# Reading a nanobody interface on a PqqD family protein

The target is a PqqD family protein from Bacillota, possibly just one domain of it.

Target sequence: MMDSGNIRKNPKLITRITDGEAVIMHPDLGKVLSLNEVGSFIWEMADGSRNREQLLDAVCSEFDVDREQAAGDLDEFLDTLREKDLLED

Starting nanobody: QVQLVESGGGLVQAEGSLRLSCLVSGDVRSLGDMGWYRQAPGKQREFVARIDGGGTETYADSVRGRFTISKDNSKKTLYLQMGSLQPEDTAVYYCRLDTGILYWGQGTQVTVSS

This is the structural model for those sequences.
């Protein structure tokens, strides 16, 4: 049973990371999409132990970014992952 | 579905100029970080120029002063004005959109003859 608000990548997917950039693979469908360095960081941190605010904290701690802009970017990124069924519901 | 389509490549004489375009189609909320990369035969893809959401331009040392990146948000189009072209600029040029997810175009060939 998933924690309320915690964000977890779909466990059926495979991630390969090369030089800080993740490629998300579906075992039956192949390559799904590629992520930049920040997106890859968020993807790795989305292991079910963190909610949206904790992910934002992690991004702001790891990267030198404006928090308000990072919050909006994170929300758009997560919305895209949900639309593509890349997160566990 | 987001797609990037480059155009404007071709054959040009050394010291010549070309203007590349990259049209972004599909439902994107912002053009965010966009850039140009290039790949010569047998080499790895390399960075050329980037323009971020705030308009800050970054260039590879090899093209600084010769190339100018720009974008037109209303036309959803990224541009690369290439001047003082040299044979070593010969490559397939790729457009990239970075929204946290990386989108690439199919590329446009630029060939500079000596």
């Amino acid at each position: 049973m998933m924690d309320s608000g915690n964000i977890r990548k779909n466990p059926k997917l495979i991630t390969r990371i090369t030089d800080g950039e993740a490629v998300i693979m579906h075992p039956d469908l192949g390559k799904v999409l590629s992520l930049n360095e920040v997106g890859s960081f968020i993807w790795e941190m989305a292991d079910g132990s963190r909610n949206r605010e904790q992910l934002l904290d992690a991004v702001c701690s790891e990267f030198d970014v404006d928090r308000e802009q990072a919050a909006g970017d994170l929300d758009e990124f997560l919305d895209t992952l949900r639309e593509k069924d890349l997160l566990e519901d | 579905q987001v797609q990037l389509v480059e155009s404007g490549g071709g054959l040009v004489q050394a010291e010549g100029s070309l203007r590349l375009s990259c049209l972004v189609s599909g439902d994107v909320r912002s053009l965010g970080d966009m850039g140009w990369y290039r790949q010569a035969p047998g080499k790895q893809r390399e960075f050329v120029a980037r323009i971020d959401g705030g308009g800050t331009e970054t260039y590879a040392d090899s093209v600084r002063g010769r190339f100018t990146i720009s974008k037109d948000n209303s036309k959803k189009t990224l541009y690369l004005q290439m001047g003082s072209l040299q044979p070593e600029d010969t490559a397939v040029y790729y457009c990239r959109l970075d929204t946290g997810i990386l989108y690439w175009g199919q590329g446009t060939q630029v060939t500079v003859s000596s």

The target's site combines strand residues (E21 and L33 to L35), the loop residue N36, and helical surfaces including V38 to I42 and Q69 to T80. The starting nanobody met it through CDR3 residues 98 and 100 to 102. Numbering is sequential along each chain, not by an antibody scheme. All structures and binding effects here were computed, not measured in a laboratory.

## 1. L102S

Binder L102 packed against target S34, L35 and N36 and shared a backbone hydrogen bond with S34. The L102S mutant was predicted to underperform the running best, still the starting design. It had no reliable pose, perhaps because serine is too small to cover the strand.

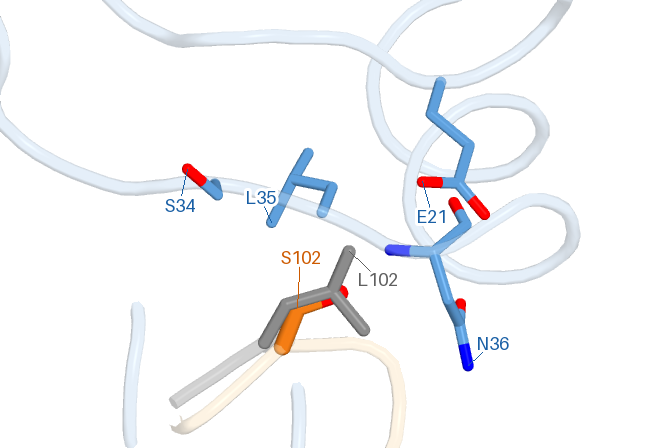
L102S beside target E21, S34, L35 and N36, with the old side chain gray, the new one orange and target residues blue. Throughout, dashed lines are the polar contacts of just the one model drawn; the description keeps to bonds found in a majority of the models.

## 2. R96I, G100N

In CDR3, R96 grazed target E21, and G100 made a backbone hydrogen bond with target N36. Checked in silico, the pair looked like a large downgrade. No dependable placement emerged, and either replacement could have been responsible.

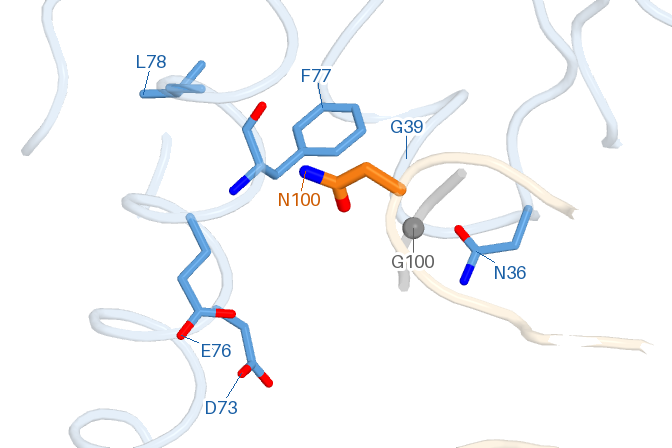
G100N laid onto the earlier pose, near target N36, D73 and F77.

## 3. R96F, G100L, I101N

These replacements altered the same two positions plus I101, which rested against target L33, F77 and T80. Predicted affinity fell sharply, and the binding arrangement became uncertain. Polar asparagine probably suits that largely hydrophobic patch poorly, though it was not tested alone.

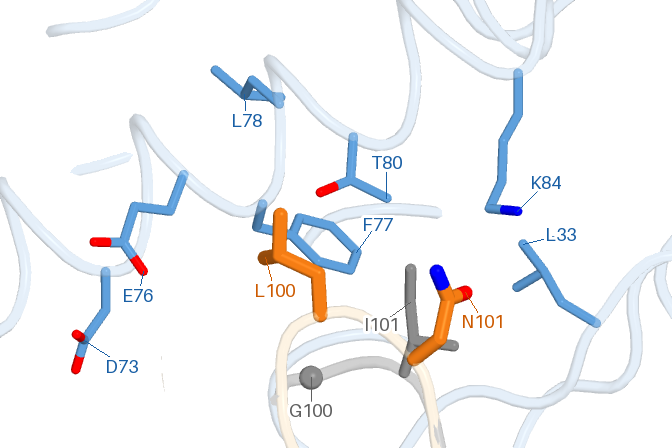
G100L and I101N laid onto the earlier pose, near target L33, F77 and T80.

## 4. D98S, I101V, L102W

Binder D98 hydrogen-bonded to and leaned on target N36, while I101 and L102 supplied nonpolar packing. This mutant was predicted to grip less firmly than the running best. With three contact residues changed and no trustworthy pose, the cause stayed unclear.

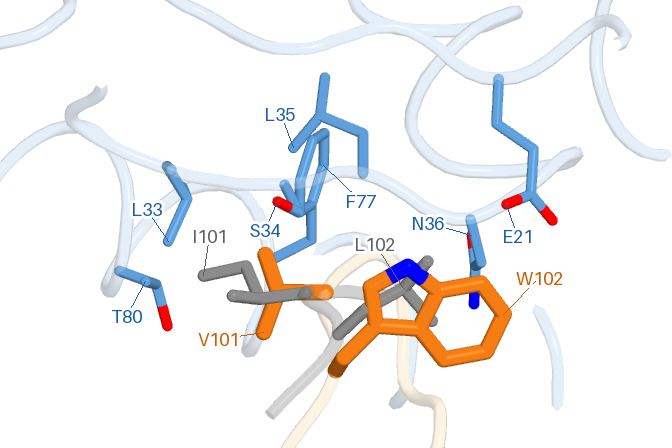
L102W and I101V near target L33 to N36, F77 and T80.

## 5. S30G, D52T, D98N

S30 in CDR1 and D52 in CDR2 had no lasting target contact, whereas D98 bonded to target N36. The computed call was a large loss, with no convincing pose. Asparagine can also form hydrogen bonds, so the contacts alone did not explain this.

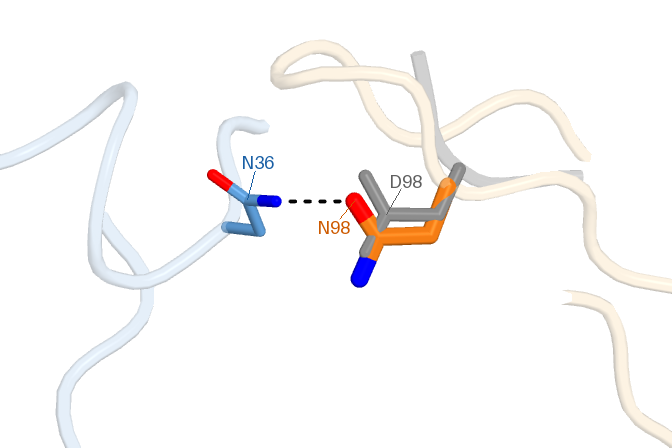
D98N beside target N36.

## 6. L102V

This replacement shortened the leucine lying along target S34 to N36. Predicted binding stayed about level, and the running best was retained. Valine kept the same packing partners and the backbone bond to S34, suggesting that a smaller nonpolar side chain sufficed where serine had not.

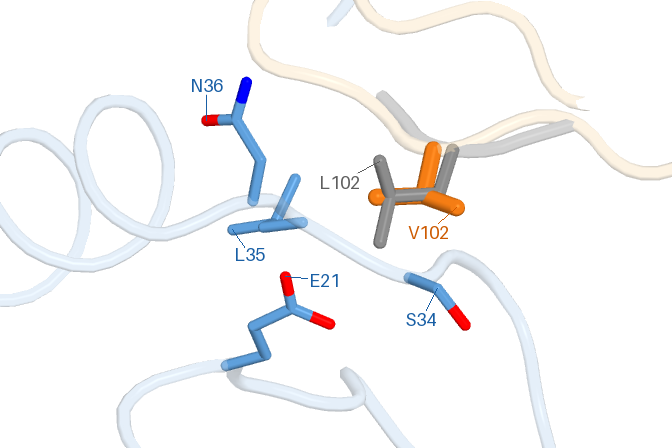
L102V beside target E21, S34, L35 and N36.

## 7. I101D

Here aspartate replaced the isoleucine touching target L33, F77 and T80. The mutant was predicted to fall far short of the running best and could not be placed reliably. Burying a charge against leucine and phenylalanine means giving up water without gaining a polar partner, a likely reason for the loss.

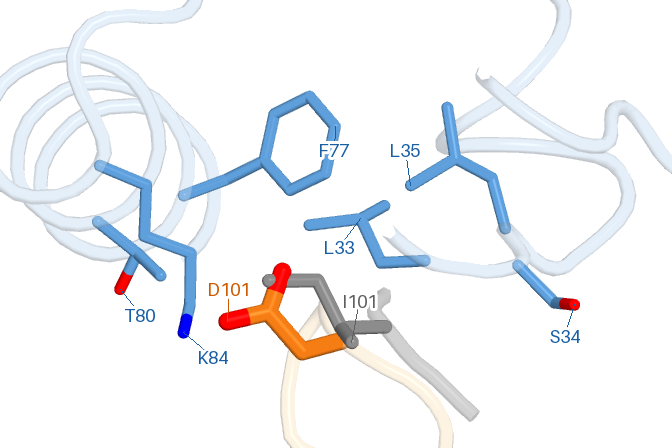
I101D laid onto the earlier pose, near target L33, F77 and T80.

## 8. G100D

Binder G100 had only its backbone bond to target N36. In silico, G100D looked like a major downgrade and gave no settled pose. In the earlier arrangement, the carboxylate would sit near target F77 and the acidic D73 and E76, probably an unwelcoming place for negative charge.

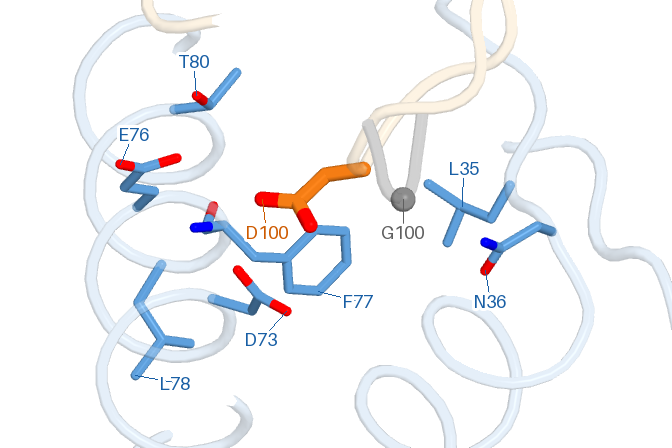
G100D laid onto the earlier pose, near target N36, D73, E76 and F77.

## 9. I101P, L102S, Y103L

I101 and L102 covered the target's nonpolar patch and strand, while Y103 only brushed target K84. Modelled affinity dropped steeply, leaving no credible pose. L102S had already hurt alone, and proline may also have distorted the backbone that pairs with the target.

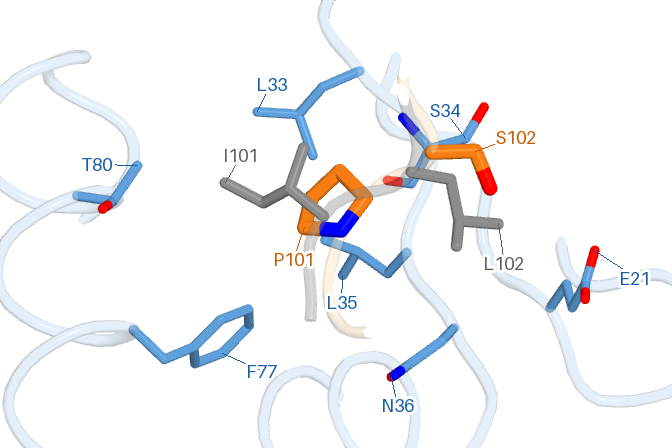
I101P and L102S laid onto the earlier pose, near target L33 to N36 and F77.

## 10. G53R, L102Y

G53 in CDR2 made no persistent contact, and L102 lay along target S34 to N36. The mutant was predicted to grip more firmly and became the running best, carrying both replacements forward.

R53 formed a salt bridge with target D73 and packed against Q69. Y102 kept leucine's contacts while adding packing and a hydrogen bond to target E21. Each reached an acidic residue with a suitable partner, so either or both could have helped.

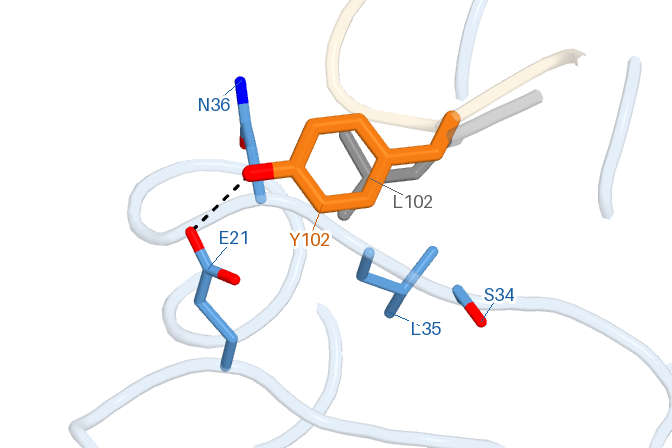
L102Y beside target E21, S34, L35 and N36.

## 11. Y102R

Binder Y102 hydrogen-bonded to target E21 and lay against E21, S34, L35 and N36. The predicted call for arginine was a loss. R102 gained a salt bridge with E21 and kept the backbone bond, but no longer packed on E21 or L35, and binder D98 lost its hold on N36. The charge pair apparently could not repay those losses.

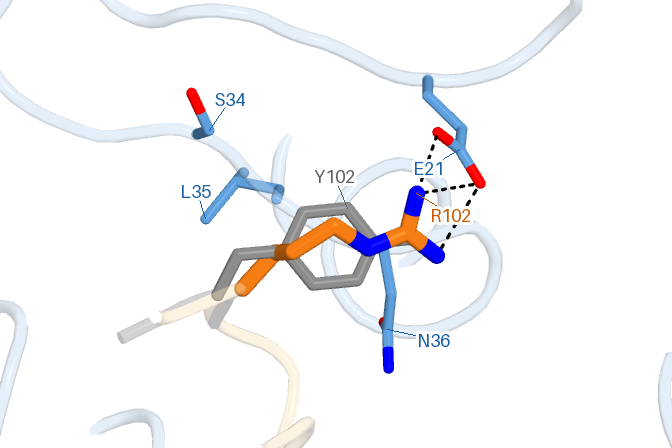
Y102R beside target E21, S34, L35 and N36.

## 12. D27R, I101G, Y103G

D27 in CDR1 grazed target E76, and Y103 grazed T80. I101 now nestled against target L33, L35, F77 and T80. Computed binding dropped heavily, with no reliable arrangement. Removing the isoleucine side chain was a plausible cause, though the other replacements may have contributed.

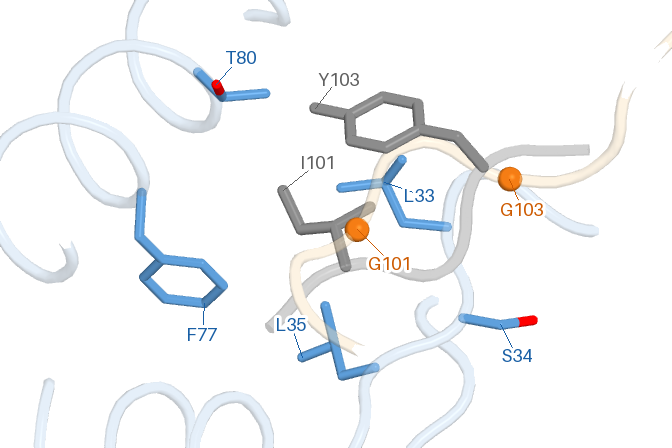
I101G and Y103G laid onto the earlier pose, near target L33, L35, F77 and T80.

## 13. D27N, R53K, Y102F

D27 lightly touched target E76, R53 engaged Q69 and D73, and Y102 bonded to E21. The mutant was predicted to underperform the running best by a wide margin.

N27 had no stable contact. K53 kept the salt bridge but lost Q69, while F102 kept its packing but lacked the hydroxyl for E21. These conservative replacements may have removed important details, though their separate costs were unknown.

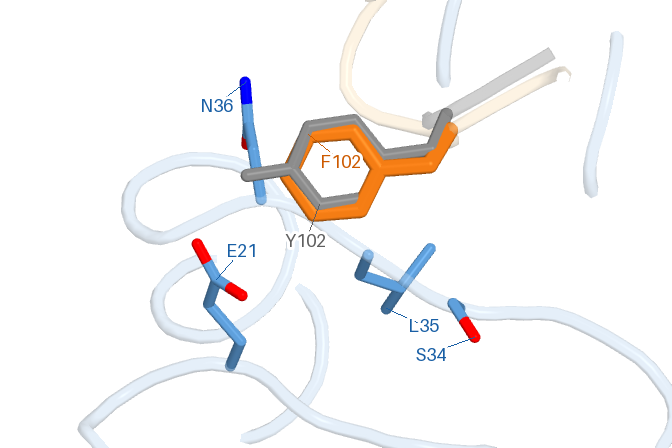
Y102F beside target E21, S34, L35 and N36.

## 14. G100Y

Binder G100 still offered just a backbone bond to target N36. In silico, G100Y looked like an upgrade, and it became the running best.

Y100 preserved that bond and packed against target V38, G39, I42, D73 and F77. The ring probably filled a mostly nonpolar space between helices that glycine had left empty. The position evidently had room, although aspartate had not suited it.

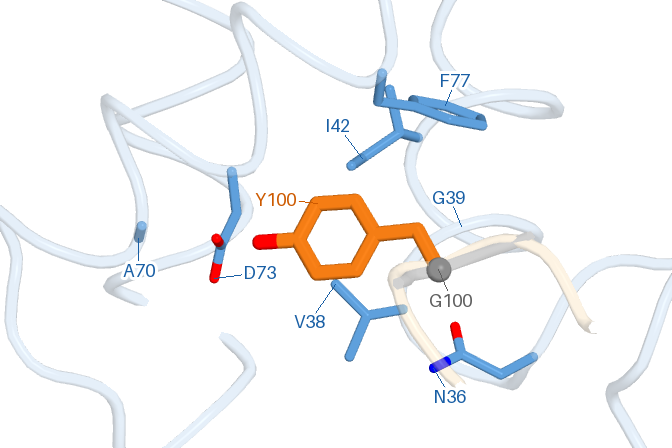
G100Y among target N36, V38, G39, I42, D73 and F77.

## 15. S30D, G32A, D98N

S30 and G32 in CDR1 had no sustained target contact, while D98 bonded to target N36. Predicted affinity climbed, and all three replacements entered the running best.

N98 kept the hydrogen bond, and D30 and A32 made no lasting contact, so the contacts did not explain the gain. D98N had also appeared in the much weaker mutant 5, a reason not to credit it alone.

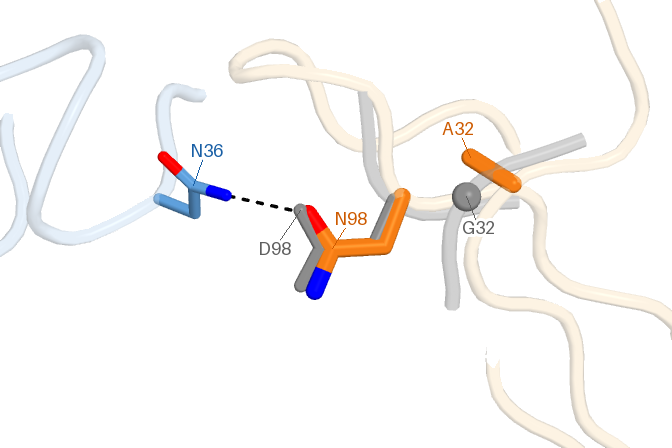
D98N and G32A, with target N36.

## 16. N98D, Y100F, I101F

N98 bonded to target N36, Y100 lay between the helices, and I101 covered L33, L35, F77 and T80. The mutant was predicted to grip far less firmly and had no dependable pose. Phenylalanine may have crowded the space at 101, but the lost hydroxyl at 100 and restored charge at 98 were also candidates.

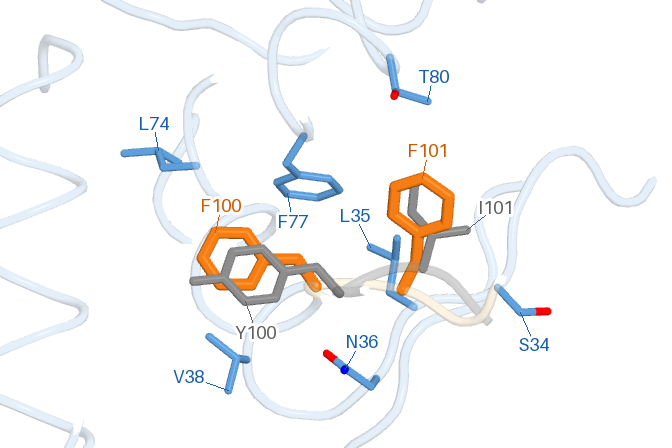
Y100F and I101F near target L35, N36, V38, F77 and T80.

## 17. Y100G

This reversion removed the ring touching target V38, G39, I42, D73 and F77. The computed call was a large loss, with no convincing pose, supporting the importance of that packing. Earlier designs had docked with glycine here, so the replacements from mutant 15 may have left the binder more dependent on tyrosine.

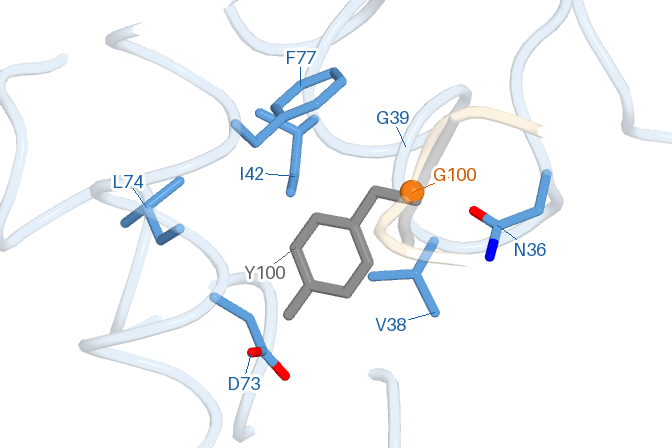
Y100G near target N36, V38, G39, I42, D73 and F77.

## What the target wants from a binder

The overall best was mutant 15, carrying S30D, G32A, G53R, D98N, G100Y and L102Y. It was predicted to bind far better than the start, with a confidently modelled interface.

Final sequence: QVQLVESGGGLVQAEGSLRLSCLVSGDVRDLADMGWYRQAPGKQREFVARIDRGGTETYADSVRGRFTISKDNSKKTLYLQMGSLQPEDTAVYYCRLNTYIYYWGQGTQVTVSS

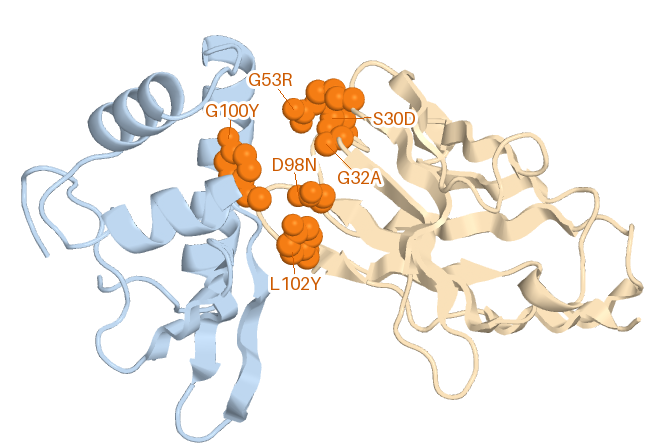
The final complex, with the target pale blue, the binder pale orange and side chains differing from the start as orange spheres.

The predictions favored a CDR3 that paired its backbone with target S34 and N36 and filled the surfaces alongside. That meant tyrosine at binder position 100 between the helices, and isoleucine at 101 against L33, L35, F77 and T80. Position 102 accepted leucine or valine, while tyrosine also reached E21. Position 98 supplied a hydrogen bond to N36, through asparagine in the best design.

Around this core, the models favored positive charge facing the acidic helix. Binder R53 and the unchanged R29 both formed salt bridges with target D73, and R29 also packed against G72 and E76 and made a backbone hydrogen bond to E76.

The predictions argued against aspartate at 100 or 101, returning 100 to glycine, and serine at 102. They also disfavored arginine at 102, where a new salt bridge came at the expense of packing and a neighboring hydrogen bond.